Designing an antibody against a TonB C-terminal domain

How does an antibody grip helices where long, charged side chains lie among small, nonpolar ones? Burying a charge costs it its water, while nonpolar surface needs a close fit. That is the problem posed by this site on a TonB C-terminal domain-containing protein from Sphaerotilaceae. All structures and binding outcomes here are computed from models, not measured.

Target sequence: MFERNKGAIYALYNRALREDPSLQGKVVLELKIAPAGDVVGVRIVSSELHASELEGKLLARVRQFDFGAKDVEQMVVSWPVDFLPS

Starting antibody Fv: VH: EVQLLESGGGVVQPGGSLRLSCAASGFTFSSYEMNWVRQAPGRGLEWVSAISDDGRFTYYADSVKGRFTISRDNSKNTLYLQMNSLRAEDTAVYYCAKDSFSDDDSSTHDGFDYWGQGTLVTVSS VL: DIVMTQSPLSLPVTPGEPASISCRSSQSLVHKHGVMFVDWYLQKPGQSPQLLIYLGSNRYSGVPDRFSGSGSGTDFTLKISRVEAEDVGVYYCMQTYQLPLTFGQGTRLEIK

HC and LC mark the antibody's heavy and light chains, and residues without a prefix belong to the target. Numbering is sequential along each chain.

At the start, HC D99 and HC D110 in CDR-H3 form salt bridges with R15, and HC E33 pairs with R18. HC F101 rests against L12 and R15, while light-chain loops cover Y10, A11 and N14.

1. What does HC H109->V + LC H33->Y + LC Y97->L do? Predicted binding is essentially unchanged, and the start remains the running best. HC V109 leaves A8, LC Y33 lies against K6 and Y10 without the histidine's hydrogen bonds, and LC L97 loses the bonds to S86. Those polar contacts may be worth little, or their loss may be offset.

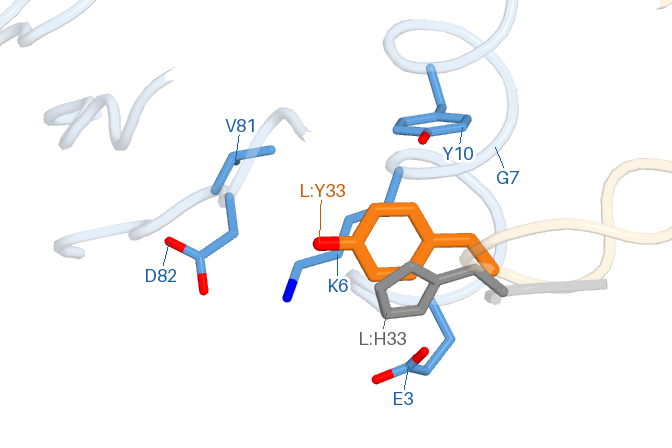
LC H33->Y near K6, Y10 and D82, with the old binder laid onto the new pose, the old side chain gray, the new one orange and target residues blue. These views use one predicted model apiece and draw its polar contacts as dashes; the text counts only contacts that most of the models share.

2. How does HC D103->V + HC T108->N + LC Y97->F fare? It is a poorer predicted binder. In CDR-H3, HC V103 trades a salt bridge with K57 for packing against K57 and R61, and HC N108 reaches A8 as HC H109 leaves it. LC F97 loses the S86 hydrogen bonds, and LC H31 its bond to N14. No single cause stands out.

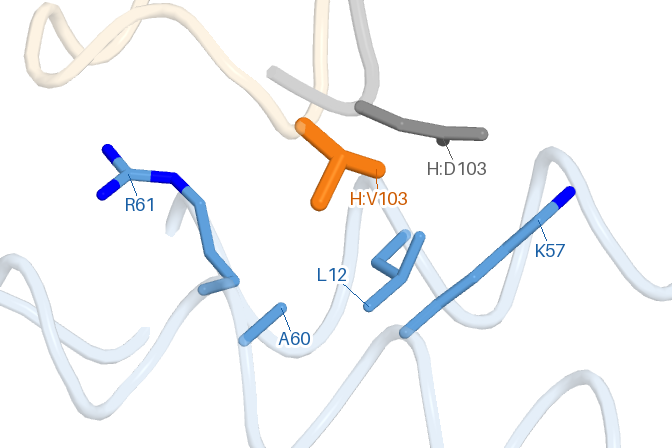
HC D103->V beside L12, K57, A60 and R61.

3. What follows from HC D99->Y + HC F101->W + LC L55->I? The modelled interaction gets weaker. HC Y99 hydrogen-bonds to R15 but cannot balance its charge as aspartate does, a plausible cost. The bulkier HC W101 keeps L12 and exchanges R15 for R61, while LC I55 still meets G7.

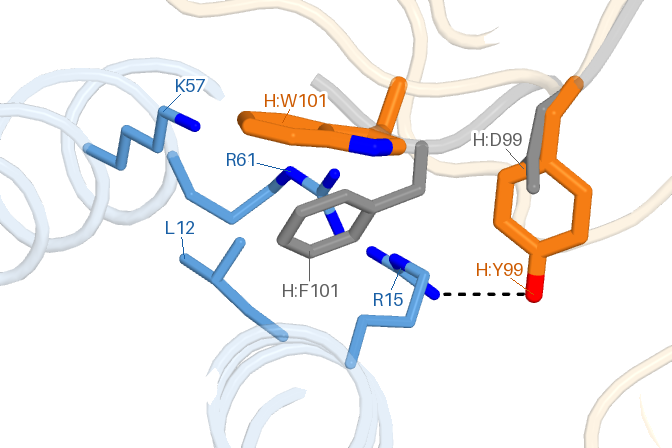
HC F101->W + HC D99->Y near L12, R15 and R61, with the old binder laid onto the new pose.

4. How does HC F101->L + HC D104->T + HC T108->N compare? Predicted binding is improved, and this becomes the running best. HC L101 keeps L12 and R15 and adds A11, suggesting that a branched aliphatic side chain suits this helix face. HC T104 loses a backbone hydrogen bond to Q64, HC N108 only grazes R61, and HC D103 loses its salt bridge to K57. The credit belongs to the mutations jointly.

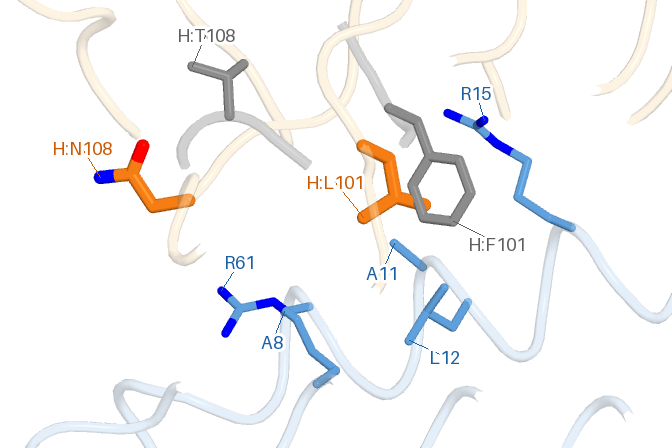
HC F101->L + HC T108->N with A11, L12, R15 and R61.

5. What comes of HC F57->H + HC L101->F + LC H31->F + LC H33->Y? The variant is predicted to bind more weakly. HC H57 gains a hydrogen bond to E19, LC Y33 gains one to D82, and HC F101 keeps leucine's partners. LC F31 exchanges its N14 hydrogen bond for packing from Y10 to L17. These additions may fail to repay a lost salt bridge between HC R56 and E53.

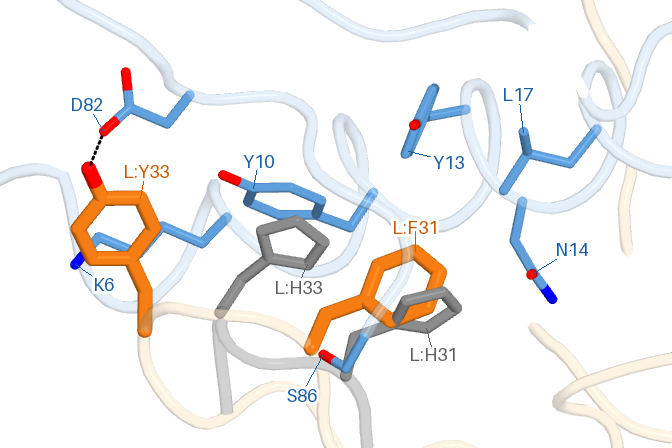
LC H31->F + LC H33->Y with Y10, N14, L17 and D82.

6. What is the effect of HC D99->E + HC D105->S + LC L99->Y? Predicted binding is greatly reduced. HC E99 still pairs with R15, the HC S105 backbone bonds to R61, and LC Y99 adds a hydrogen bond to R18. However, HC E33 loses its salt bridges to R15 and R18. The longer side chains may disturb the arrangement that lets this acid reach both arginines.

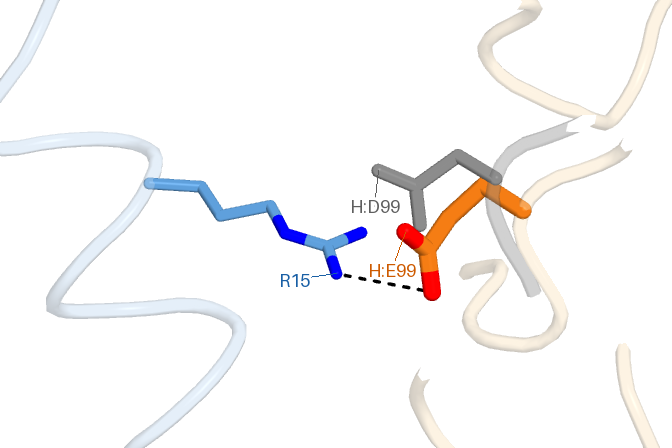
HC D99->E beside R15.

7. How does HC D99->E + HC D110->G + LC F37->K + LC T96->V turn out? It is a far poorer predicted binder. The model finds no reliable pose, so the new contacts are unknown. Chemically, HC G110 removes an acidic partner of R15, and LC K37 puts a positive charge where a ring lay against A11 and N14. Either could be costly.

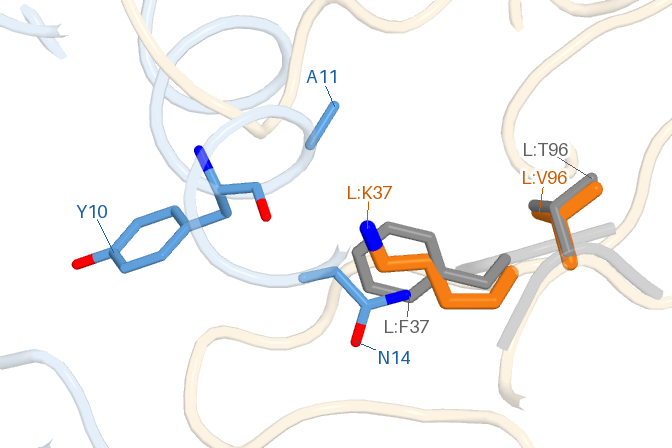
LC F37->K + LC T96->V near Y10, A11 and N14, laid onto the earlier design's pose.

8. What happens with HC D103->E + LC K32->L + LC L99->F? The modelled interaction gets much weaker. HC E103 stays against K57 but loses the backbone bond to R61, while LC L32 and LC F99 keep L84 and R18, respectively. As in trial 6, a ring at LC position 99 accompanies loss of the salt bridge from HC E33 to R18, which suggests crowding.

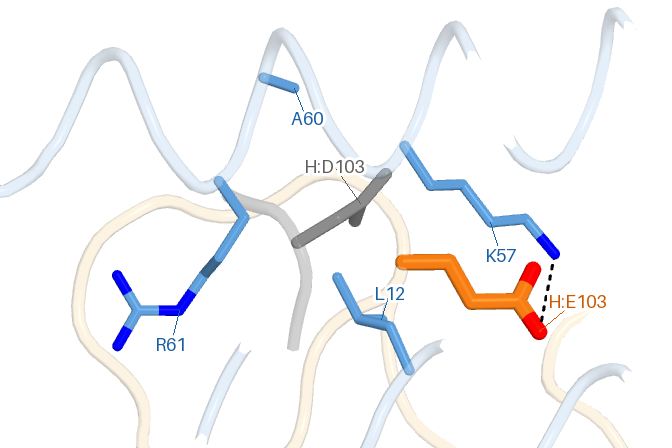
HC D103->E among L12, K57, A60 and R61.

9. Where does HC S102->P + LC L55->M + LC Y97->E lead? The combination is computed to be strongly unfavorable. HC P102 brushes L12 instead of R61, LC M55 retains G7, and LC E97 keeps its backbone bond to N14. Elsewhere, LC H31 loses its N14 bond and LC F37 leaves A11. Proline may constrain CDR-H3, but these modest changes hardly explain so large a drop.

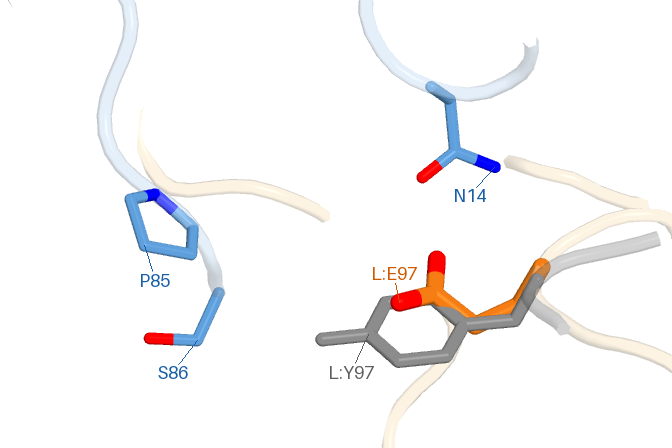
LC Y97->E near N14, P85 and S86.

10. What does HC D99->Y + HC L101->M + HC T104->I yield? The design is predicted to bind far more weakly. HC Y99 replaces a salt bridge to R15 with a hydrogen bond and packing, and HC D110 loses its bridge too, probably leaving that charge poorly compensated. HC M101 gives up A11, and HC I104 makes no lasting contact.

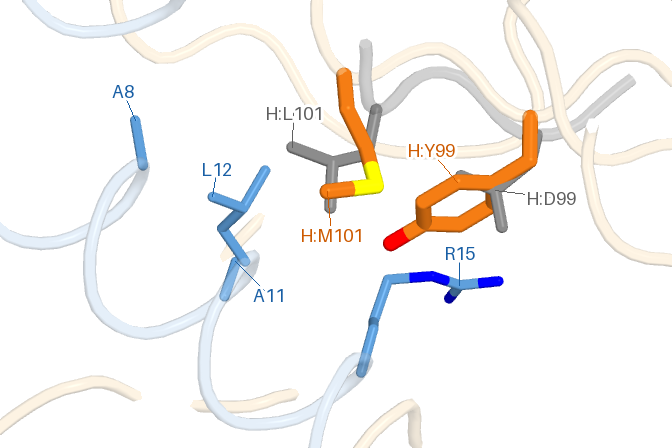
HC L101->M + HC D99->Y with A8, A11, L12 and R15.

11. How does HC D105->W + HC N108->L + LC K32->R + LC Y97->S perform? Predicted binding is sharply reduced. HC L108 gains packing and a backbone bond at R61, LC R32 reaches the P85 backbone, and LC S97 keeps its backbone bond to N14, although LC H31 loses its bond there. HC W105 only skims Q64, perhaps leaving its large ring exposed. The contacts give no clear explanation.

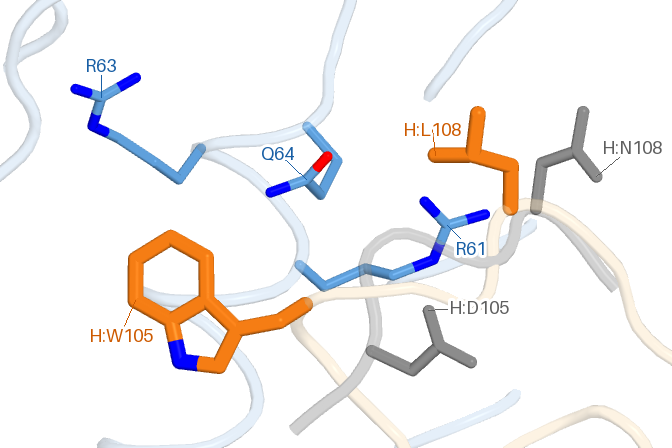
HC N108->L + HC D105->W near R61, R63 and Q64, with the old binder laid onto the new pose.

12. What results from HC D99->T + HC S102->L + LC F37->V? This is a much poorer predicted binder. Its pose is too uncertain for contacts to be read. HC T99 cannot form the salt bridge to R15, and LC V37 probably covers less of A11 and N14 than the ring does. HC L102 adds bulk where serine scarcely met R61.

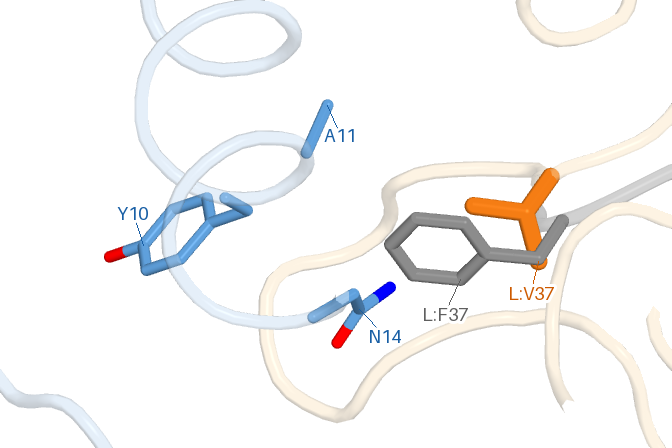
LC F37->V beside Y10, A11 and N14.

13. What does HC D103->V + HC D105->S + HC D110->L do? The modelled interaction gets stronger, and these mutations join the running best. HC V103 keeps K57 and adds L12 and A60, while a backbone bond to R61 now comes from HC S105 instead. HC L110 gives up a salt bridge to R15 and settles on A11. With HC D99 retained, nonpolar packing appears to serve better than these additional acids. HC D103->V also appears in the unfavorable trial 2, so its context matters.

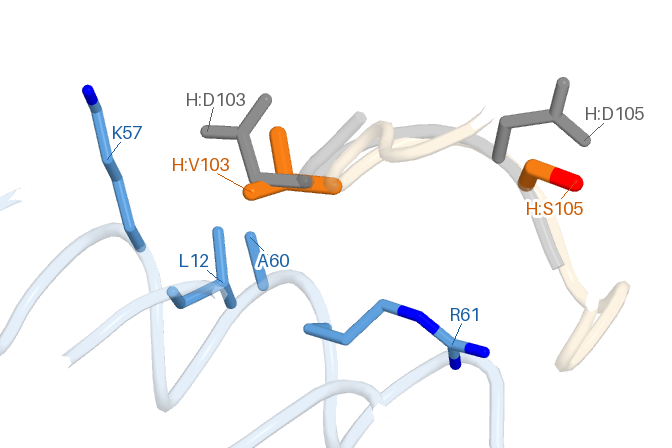
HC D103->V + HC D105->S with L12, K57, A60 and R61.

14. How does HC V103->Y + HC S106->L + HC S107->T + LC L55->R fare? It is predicted to bind much more weakly. No dependable pose emerges. Larger side chains may not fit where HC V103 meets L12 and A60, HC S106 meets Q64 and the HC S107 backbone bonds to R61. LC R55 also brings a charge to a former nonpolar contact with G7.

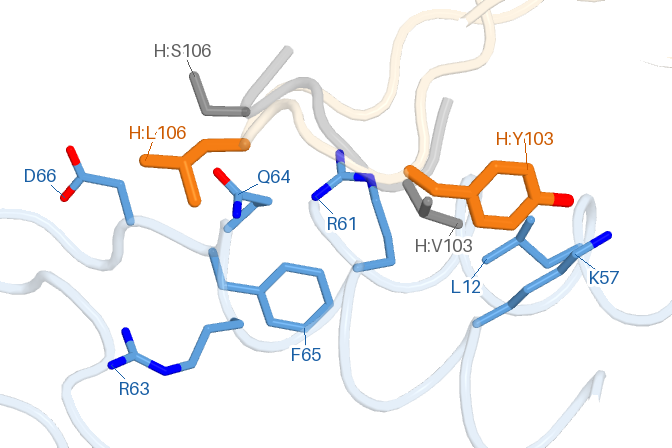
HC V103->Y + HC S106->L near L12, K57, R61 and Q64, laid onto the earlier design's pose.

15. What follows from HC L101->F + HC T104->D + LC Y97->L? The set is computed to be unfavorable. HC F101 gains R61 but loses A11, HC D104 remains at the edge of Q64, and LC L97 preserves the backbone bond to N14. Together with trials 4 and 5, this suggests a preference for leucine over phenylalanine at HC position 101, though none of them isolates it.

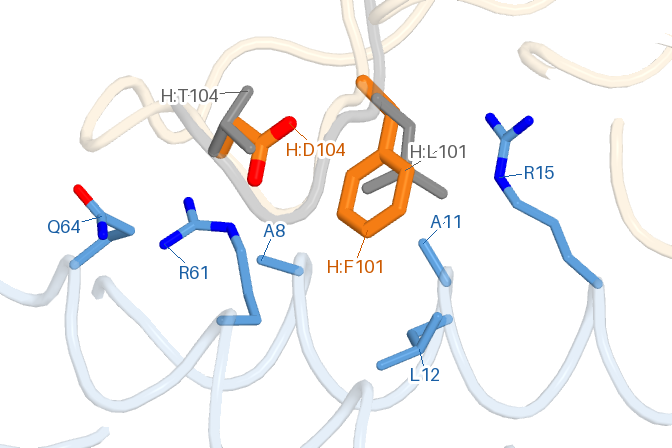
HC L101->F + HC T104->D with A11, L12, R15, R61 and Q64.

16. How does HC Y59->F + HC L101->N + LC Y97->G compare? Predicted binding falls steeply. The polar HC N101 hardly reaches L12 and R15, whereas leucine covers both along with A8 and A11, probably an important loss. HC F59 lacks a hydroxyl and loses the hydrogen bond to E19. LC G97 keeps its backbone bond to N14 but may loosen CDR-L3.

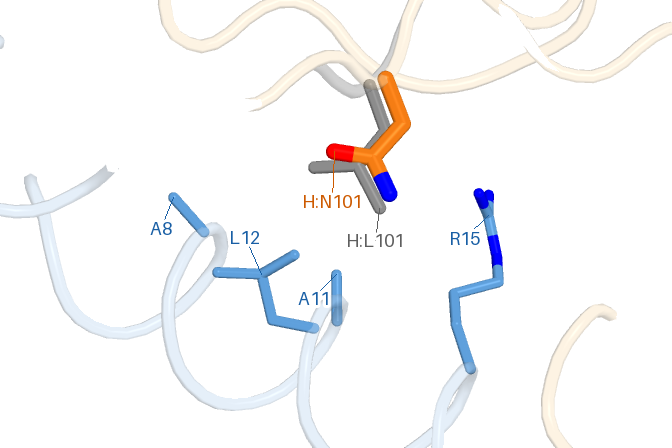
HC L101->N beside A8, A11, L12 and R15.

17. What comes of HC F57->Y + LC F37->W + LC V38->L + LC L99->V? The variant is predicted to bind more tightly and becomes the running best. HC Y57 keeps E19 and adds a hydrogen bond to E53, while the broader LC W37 covers A11 as well as Y10 and N14. The smaller LC V99 still meets R18, and LC position 38 remains without a steady contact. The added bond and wider packing may both contribute.

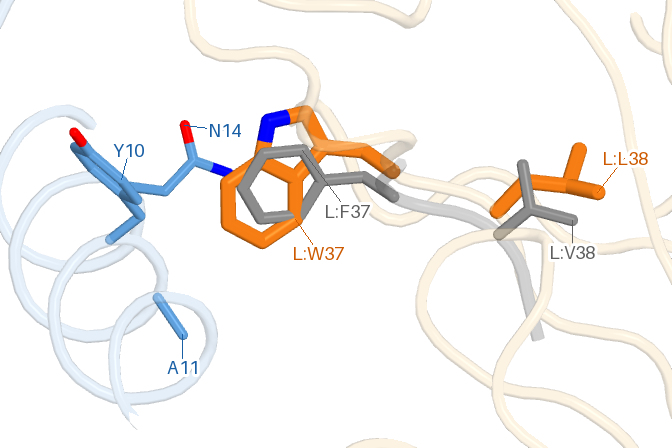
LC F37->W + LC V38->L with Y10, A11 and N14.

The best design overall combines the mutations of trials 4, 13 and 17. It is a far better predicted binder than the start, and its interface is modelled with confidence.

Final sequence: VH: EVQLLESGGGVVQPGGSLRLSCAASGFTFSSYEMNWVRQAPGRGLEWVSAISDDGRYTYYADSVKGRFTISRDNSKNTLYLQMNSLRAEDTAVYYCAKDSLSVTSSSNHLGFDYWGQGTLVTVSS VL: DIVMTQSPLSLPVTPGEPASISCRSSQSLVHKHGVMWLDWYLQKPGQSPQLLIYLGSNRYSGVPDRFSGSGSGTDFTLKISRVEAEDVGVYYCMQTYQVPLTFGQGTRLEIK

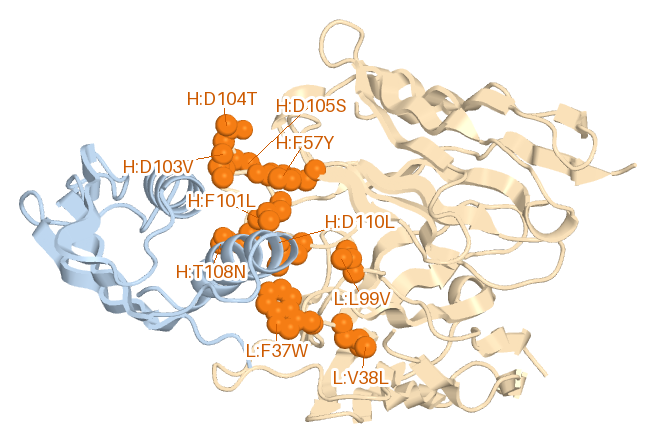
The whole final complex, with the target pale blue, the binder pale orange and side chains that differ from the start as orange spheres.

What does this target want from a binder? Because mutations come in groups, preferences at single positions are inferences. The predictions favor well-placed acids, with HC E33 facing R15 and R18 and HC D99 facing R15. Around them they favor aliphatic side chains: HC L101 over A8, A11 and L12, HC V103 against L12, K57 and A60, and HC L110 on A11. Small, polar residues from HC S105 to HC N108 supply hydrogen bonds to R61, mostly through the backbone.

On the light chain, the predictions favor a broad aromatic at LC position 37 across Y10, A11 and N14, and a compact aliphatic at LC position 99 beside R18. The backbones of LC T96 and LC Y97 hold N14. In CDR-H2, HC Y57 and HC Y59 offer hydrogen bonds to E53 and E19, respectively, and HC R56 pairs with E53.

The predictions argue against replacing HC D99, even with glutamate, against a polar or bulky residue at HC position 101, and against removing the ring at LC position 37 or adding one at LC position 99. No variant that replaces LC Y97 improves predicted binding. Overall, they favor close nonpolar packing that leaves the salt bridges of HC E33 and HC D99 intact.